# Side-chain edits in a nanobody modelled against a PRD domain-containing protein

The target was a PRD domain-containing protein from Pasteurellaceae.

Target sequence: MQRFEILYQAKMIDKPVLHLISQLRQQLLQSGIDCKMSQVEMLLTHLAMALMRIRQNNIETVGLDAQSMQEIQSSEVYPQLLAYHHNMLALIQAEFPDLVIPESENSYLIANWYSLSLIRADCFKPIVLS

Starting nanobody, numbered sequentially: QVQLVESGGGLVQAGGSLRLSCAASGYLGNILEMGWYRQAPGKERELVAGIILAVDVAYYADSVKGRFTISRDNAKNTVYLQMNSLKPEDTAVYYCAAINKYRPGYDYWGQGTQVTVSS

Here is the predicted structure of the unmutated complex.
């Protein structure tokens, strides 16, 4: 959380984003994902910065390429990945009810979950999710 | 785009000191943070220390607070980790990292430098 407190004090993120990051971090811990992992820290950082870009109308206009998206969508972790992603979108909706996530930004958020699944596949096992 | 080269690792006795260096080259304009991570055998890579570049503010993992100091030389695009009062638990490969503001997959890592602390 120290990184996000510094970003908040520097006005690079605001309090609603800081609150959302804290909630997602707690949910990941409940799922057995250690928040000290570099991949978790990076996922949370990219989410925080993406939310600020979207709310400031300064979005990434080019999303993830089709080949990378196909790789993610065809992976056996994809169903559980989507469950994590949809839960994250629910937290975003609760914090920012009127916010629309552009597909370009959404594709990168999905890629973040995929990157985490490559390190913690046990948390994304398809047998656990039926 | 960004290349990171670590140096300064080695073997040291408990209680000793080492200083790690990370020389950065390439385009750094989209980098949010530079920092140090470590990975011990059989463990996941974890944060040690970081600097948020826009505000030049450092932060530390609890396990290293008071013993390690991160600093940078902006003229040389180099980040340092001064490690004092080293413990056997600090034994790991230490990686320099640069975190991109915008995109996953554009975060950059060095090759790593081994730090071994003997009892």
């Amino acid at each position: 959380m120290q990184r996000f407190e510094i970003l908040y004090q520097a006005k690079m993120i605001d309090k609603p984003v800081l609150h959302l990051i804290s909630q997602l971090r707690q949910q990941l811990l409940q799922s057995g994902i250690d928040c000290k992992m570099s991949q978790v820290e990076m996922l949370l950082t990219h989410l925080a910065m993406a939310l600020m870009r979207i709310r400031q109308n300064n979005i990434e206009t080019v999303g993830l390429d089709a080949q990378s998206m196909q790789e993610i969508q065809s992976s056996e972790v994809y169903p559980q990945l989507l469950a994590y992603h949809h839960n994250m979108l629910a937290l975003i909706q609760a914090e920012f009810p009127d916010l629309v996530i552009p597909e370009s930004e959404n594709s990168y958020l999905i890629a973040n979950w995929y990157s985490l699944s490559l390190i913690r596949a046990d948390c994304f096992k398809p047998i656990v999710l039926s | 785009q960004v290349q990171l080269v670590e140096s300064g690792g080695g073997l040291v006795q408990a209680g000793g000191s080492l200083r790690l260096s990370c020389a950065a080259s390439g385009y750094l304009g989209n980098i949010l943070e530079m920092g140090w991570y470590r990975q011990a055998p059989g463990k996941e890579r974890e944060l040690v220390a970081g600097i948020i570049l826009a505000v030049d503010v450092a932060y530390y993992a609890d396990s290293v607070k008071g013993r390690f100091t991160i600093s940078r030389d902006n003229a040389k695009n180099t980040v340092y980790l001064q490690m004092n009062s080293l413990k056997p638990e600090d034994t790991a490969v230490y990686y320099c990292a640069a975190i991109n503001k915008y995109r996953p997959g554009y975060d950059y890592w060095g090759q790593g430098t081994q730090v071994t602390v003997s009892s």

All structures and changes in binding described here were computed, and none was measured.

## L32M and P104S

The first variant carried L32M and P104S, and was predicted to bind more loosely than the starting design, which remained the running best. The binder's Leu32 (CDR1) had packed against target Met12 and Met49, and its Pro104 (CDR3) against target His46, Tyr108 and Asn112. No reliable pose emerged, although replacing a rigid proline may have loosened the loop.

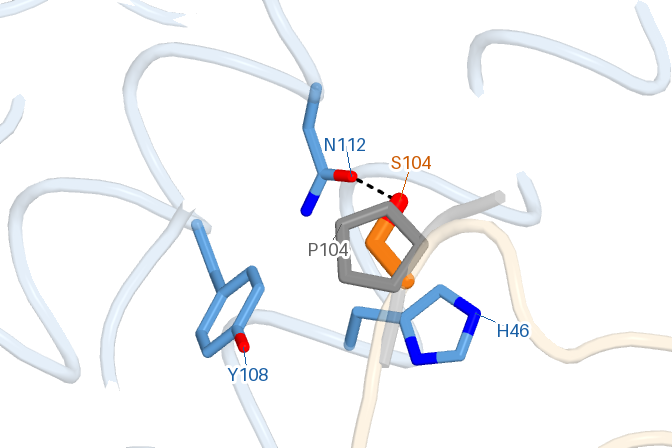
P104S near His46, Tyr108 and Asn112, with the old side chain gray, the new one orange and target residues blue. These views use one predicted model apiece and draw its polar contacts as dashes; the discussion ignores those that don't recur across predictions.

## V55A and P104K

V55A and P104K were assessed next, and the predicted verdict was a loss. Alanine shortened the CDR2 side chain that had rested on target Ala10, while lysine put a flexible, charged chain in place of the proline ring. Without a dependable model, neither could be singled out.

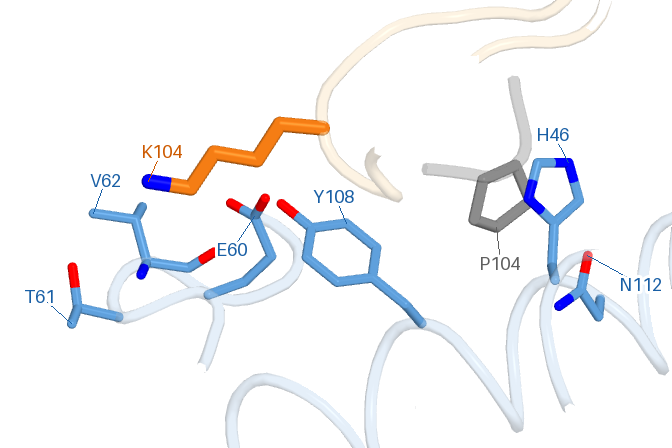
P104K, laid onto the earlier pose, with target His46, Glu60, Thr61, Val62, Tyr108 and Asn112.

## V55Y and I99E

Carrying V55Y and I99E, the nanobody was expected to bind far more weakly than the running best. Its Ile99 (CDR3) had packed on target Met42, a nonpolar partner probably ill suited to a carboxylate. The bulkier residue 55 could also have contributed, and the pose was uncertain.

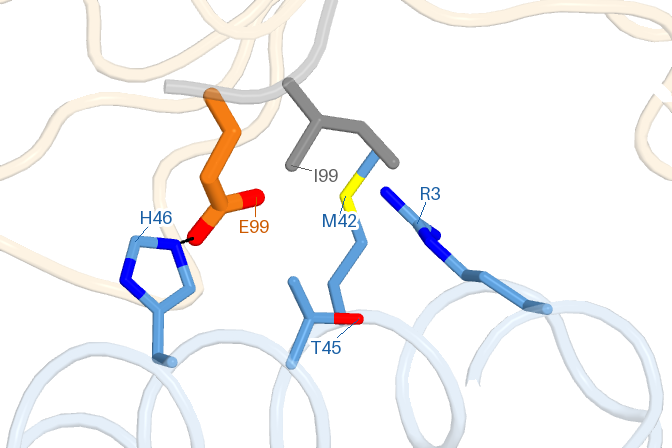
I99E with target Arg3, Met42, Thr45 and His46.

## V57T, A58F and Y59L

The CDR2 edits V57T, A58F and Y59L gave a binder predicted to be looser than the running best. Val57 had packed on target Ile6, which Ala58 only grazed. Tyr59 had covered target Gln2, Arg3 and Ile6 and hydrogen-bonded to Arg3. Leucine may have covered this helical surface less well, but the variant could not be reliably placed.

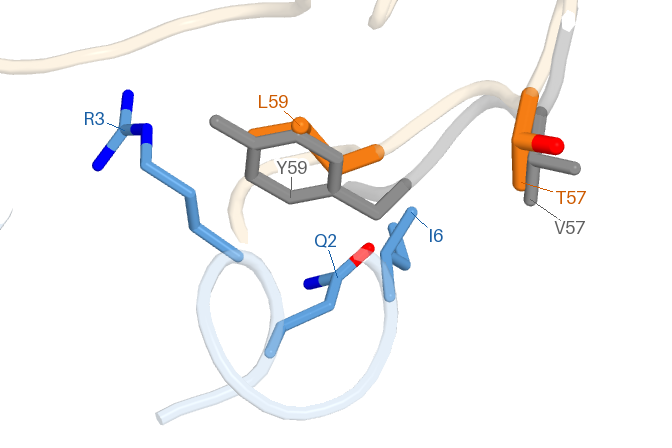
Y59L and V57T with target Gln2, Arg3 and Ile6.

## E33D, Y59F and I99Y

For E33D, Y59F and I99Y, the computed verdict was a large loss. The edits shortened the CDR1 acid that formed a salt bridge with target Arg3, removed the hydroxyl at binder position 59 and set a large ring beside target Met42. No trustworthy pose showed which mattered.

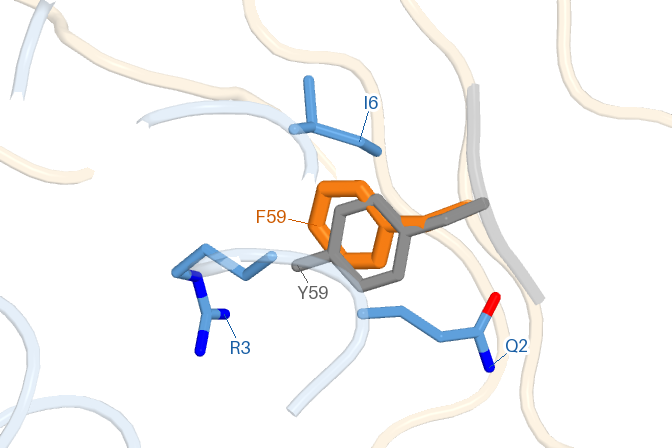
Y59F, laid onto the earlier pose, with target Gln2, Arg3 and Ile6.

## L32M, I99D and Y102F

With L32M, I99D and Y102F, the nanobody was predicted to be a much weaker binder. Its Tyr102 (CDR3) had packed on target Arg53 and made a backbone hydrogen bond to it, both still possible for phenylalanine. The pose was unresolved, but a third large loss involving Ile99 suggested that this position favored an aliphatic side chain.

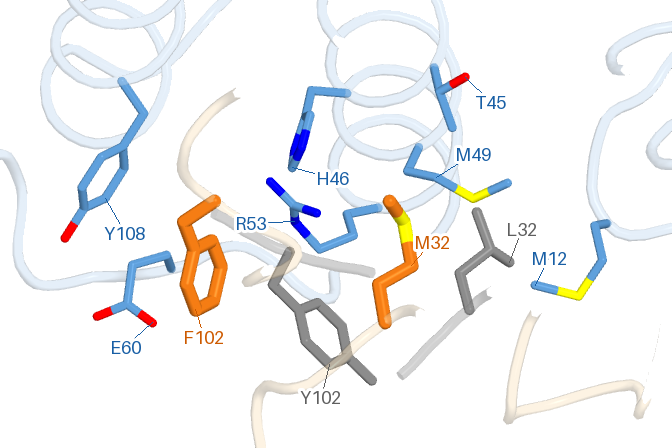
L32M and Y102F with target Met12, Thr45, His46, Met49, Arg53, Glu60 and Tyr108.

## Y59A and Y102I

Evaluating Y59A and Y102I produced a binder modelled as far looser than the running best. Both removed aromatic rings, one from target Gln2, Arg3 and Ile6 and the other from target Arg53. Lost packing was a plausible cause, though no credible pose was available to confirm it.

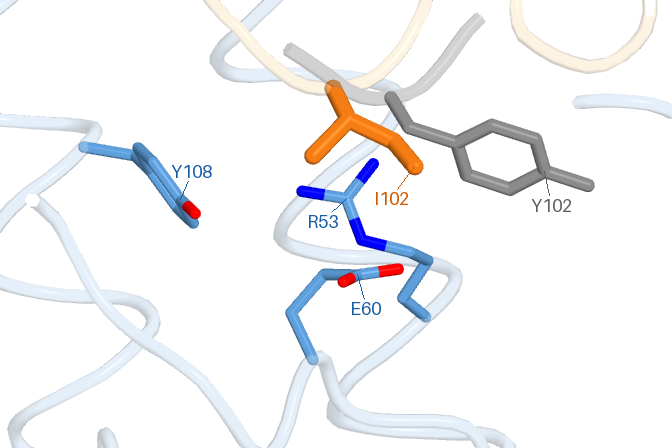
Y102I with target Arg53, Glu60 and Tyr108.

## V57K and N100D

V57K and N100D were judged together, and the predicted verdict was a gain, making this variant the running best. Lys57 packed on target Ile6 as valine had, presumably through its methylene groups. In CDR3, Asn100 had only brushed target His46, whereas Asp100 made a backbone hydrogen bond to it. A shift in the loop may therefore have helped.

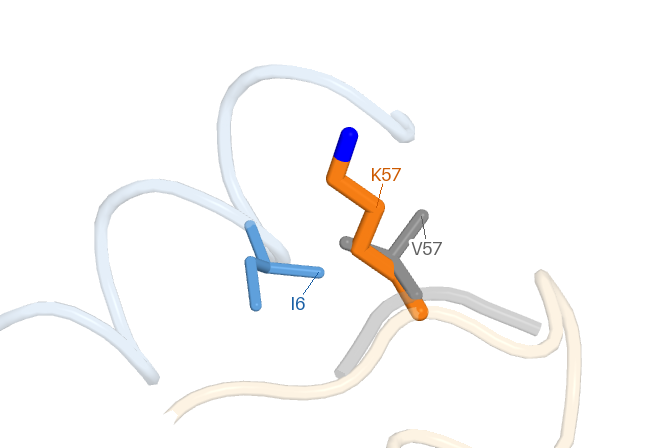
V57K with target Ile6.

## L32Y and K101Y

Bearing L32Y and K101Y, the nanobody was expected to bind more weakly than the running best. Its residue 32 moved from target Met49 to Met12. In CDR3, Tyr101 packed on target Leu7, Met12, Thr45 and Met49, but the backbone hydrogen bond from Lys101 to target Arg53 was gone. The added packing apparently did not repay the contacts it displaced.

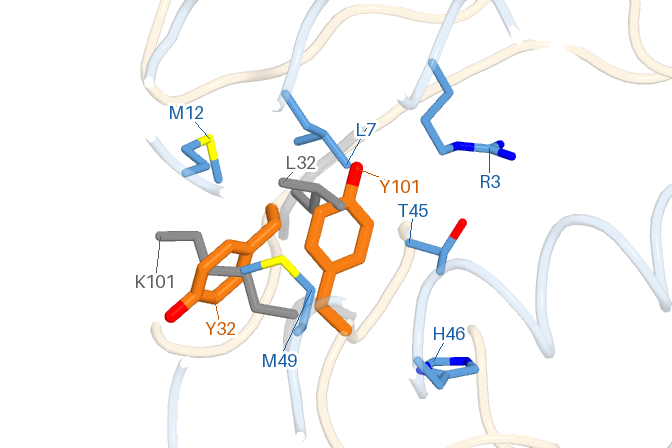
K101Y and L32Y with target Arg3, Leu7, Met12, Thr45, His46 and Met49.

## E33D and I52V

The pair E33D and I52V yielded a binder predicted to be tighter, and both edits were kept. Asp33 preserved the salt bridge to target Arg3, and Val52 (CDR2) still packed on target Ile6 and Leu7. Framework Arg45 gained hydrogen bonds and packing with target Ser38, while binder Ala54, Tyr102 and Pro104 lost some packing. The shorter side chains may have let the nanobody settle differently.

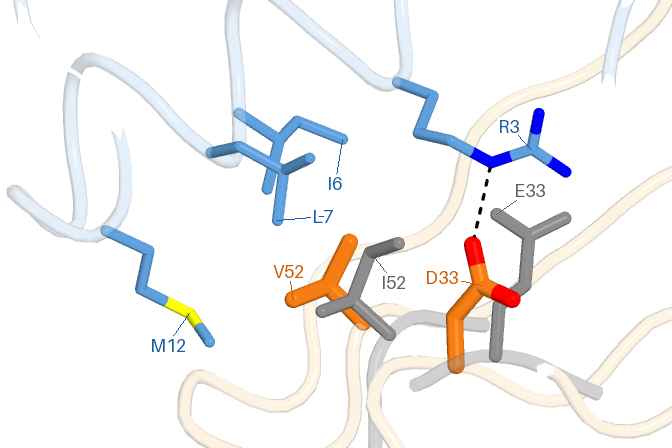
I52V and E33D with target Arg3, Ile6, Leu7 and Met12.

## K57T and Y102V

For K57T and Y102V, the computed verdict was a loss. Thr57 still packed on target Ile6, but Val102 lay against target Glu60 and lacked the tyrosine's backbone bond to target Arg53. Framework Arg45 also lost its hydrogen bonds to target Ser38, so the cost may have been spread across the interface.

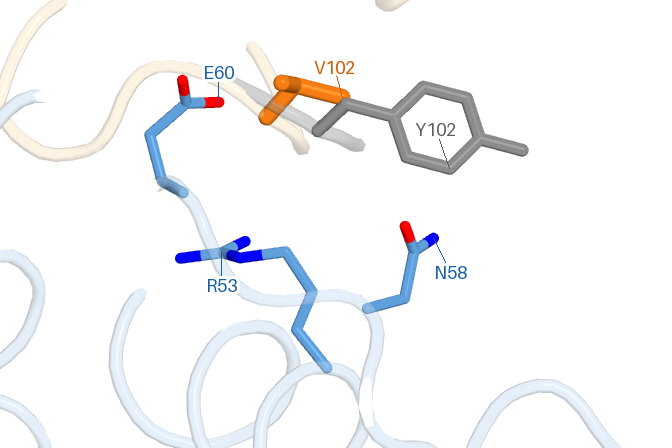
Y102V with target Arg53, Asn58 and Glu60.

## K57S, Y59F and Y106R

Carrying K57S, Y59F and Y106R, the nanobody was predicted to bind more strongly and became the running best. Ser57 kept contact with target Ile6. Phe59 retained the packing on target Gln2, Arg3 and Ile6 without the hydrogen bond, suggesting that the hydroxyl was dispensable. In CDR3, Arg106 only skimmed target His46, as tyrosine had, but neighboring Gly105 gained a backbone hydrogen bond to that histidine.

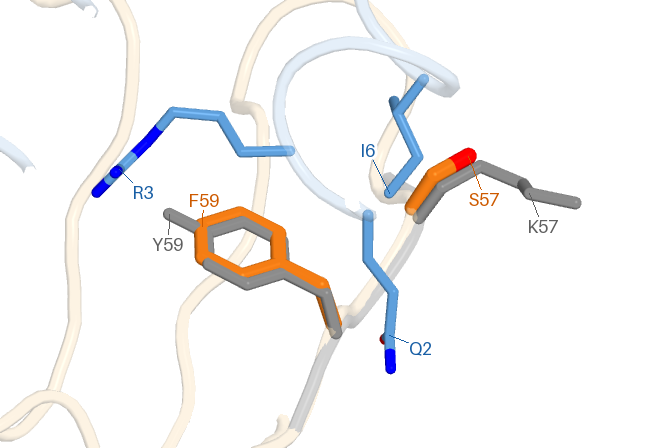
Y59F and K57S with target Gln2, Arg3 and Ile6.

## M34I and A97L

When M34I and A97L were evaluated, the result was a binder modelled as tighter, and both were carried forward. Residue 34 (CDR1) made no lasting target contact before or after. Leu97 (CDR3) packed on target Met42, which alanine had scarcely reached, taking over from binder Tyr37 and Ile99. This hydrophobic pairing probably helped, as may new contacts of binder Arg103 with target Tyr108 and binder Pro104 with target His46.

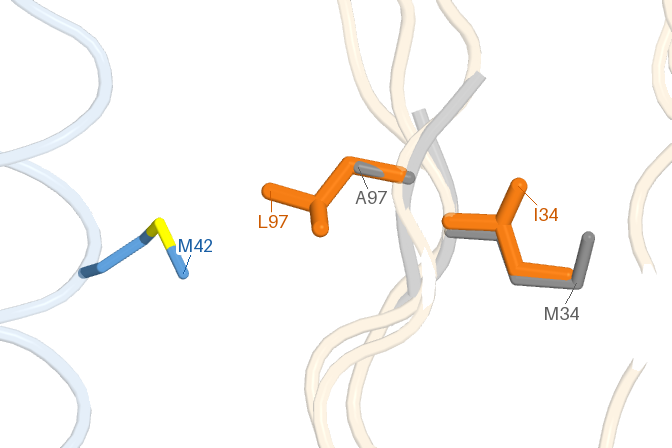
A97L and M34I with target Met42.

## V55L, F59Y and D100H

V55L, F59Y and D100H received a predicted verdict of a large loss. They enlarged the side chain on target Ala10, restored the hydroxyl near target Arg3 and replaced an acid that by then only grazed target His46. Tyr59 had been tolerated earlier, so the other edits seemed likelier causes, but no reliable pose was obtained.

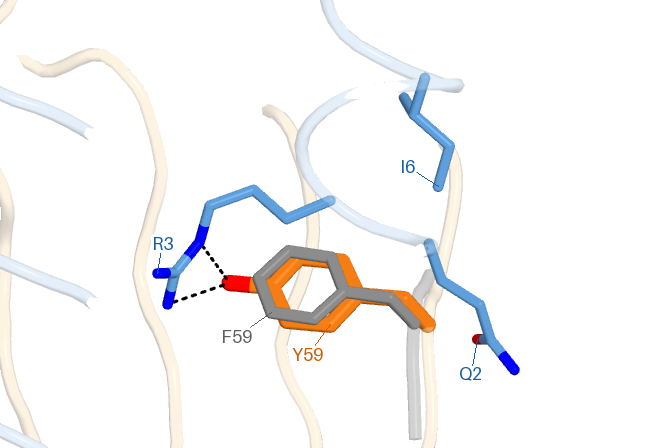
F59Y with target Gln2, Arg3 and Ile6.

## Y102R and G105D

With Y102R and G105D, the nanobody was expected to bind more strongly, and this variant became the running best. Arg102 kept the backbone bond to target Arg53 and packed on it. It also formed a salt bridge with target Glu60 and hydrogen bonds to the backbone of target Asn58 and Ile59. These interactions with the target loop probably outweighed repulsion from Arg53. Asp105 made only a glancing contact with target Tyr108, where glycine had made no steady one.

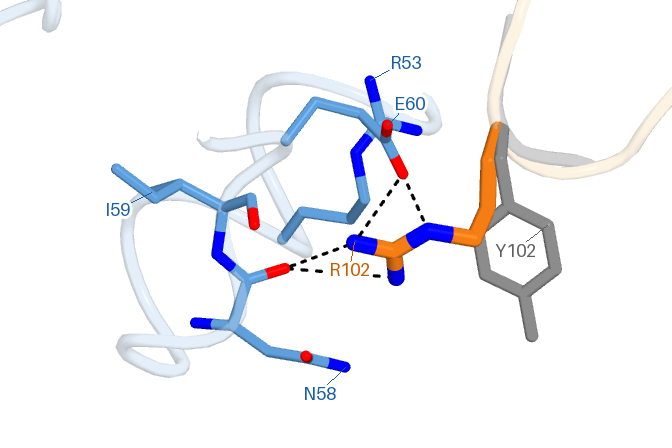
Y102R with target Arg53, Asn58, Ile59 and Glu60.

## R102V and P104G

The edits R102V and P104G gave a binder predicted to be looser than the running best. Val102 hardly reached target Arg53 and Glu60, and the arginine's polar network disappeared. Gly104 traded the proline's packing on target His46, Tyr108 and Asn112 for a backbone hydrogen bond to Asn112. Either change could have accounted for the result.

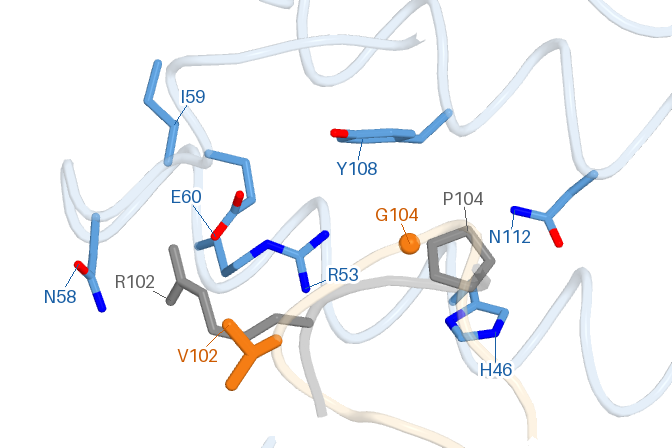
R102V and P104G with target His46, Arg53, Asn58, Ile59, Glu60, Tyr108 and Asn112.

## F59Q, R103G and P104L

For F59Q, R103G and P104L, the computed verdict was a large loss. Gln59 hydrogen-bonded to the backbone of target Arg3 but no longer covered Ile6. Gly103 gave up the arginine's salt bridge to target Glu60 and hydrogen bond to Tyr108. Leu104 packed on those two residues but left target His46 and Asn112. The variant probably suffered in both CDR2 and CDR3.

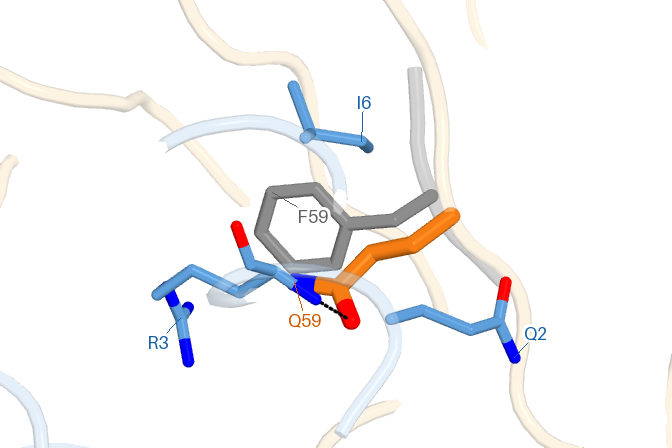
F59Q with target Gln2, Arg3 and Ile6.

## The final design

The best design overall was the variant that introduced Y102R and G105D. It also carried E33D, M34I, I52V, V57S, Y59F, A97L, N100D and Y106R relative to the start. It was predicted to bind far better than the starting nanobody, with a confidently modelled interface.

Final sequence: QVQLVESGGGLVQAGGSLRLSCAASGYLGNILDIGWYRQAPGKERELVAGIVLAVDSAFYADSVKGRFTISRDNAKNTVYLQMNSLKPEDTAVYYCLAIDKRRPDRDYWGQGTQVTVSS

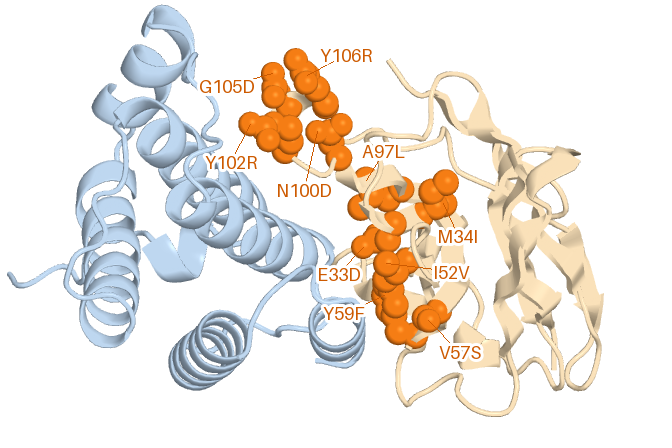
The final complex, with the target pale blue, the binder pale orange and side chains that differ from the start as orange spheres.

## What the target wanted from a binder

No edit was tested alone, so these preferences were inferred from combinations. At the target's N-terminal helix, the predictions favored an acid at binder position 33 for Arg3, an aromatic ring at 59 across Gln2, Arg3 and Ile6, and aliphatic residues at 32, 52 and 55 against Leu7, Met12, Ile6 and Ala10. Position 57 accepted valine, lysine or serine, although both threonine variants fared worse.

In CDR3, they favored Leu97 on target Met42, Ile99 beside His46, and Pro104 against His46, Tyr108 and Asn112. Arginines at 102 and 103 suited target Glu60 and its surroundings. Backbone bonds from binder residues 101 and 102 to target Arg53, and from framework Arg45 to target Ser38, appeared worth preserving.

The predictions argued against acidic or aromatic residues at binder position 99, nonaromatic residues at 59, β-branched residues at 102 and removal of the Arg103 side chain. Every variant that replaced Leu32, Val55 or Pro104 was also predicted to bind less well.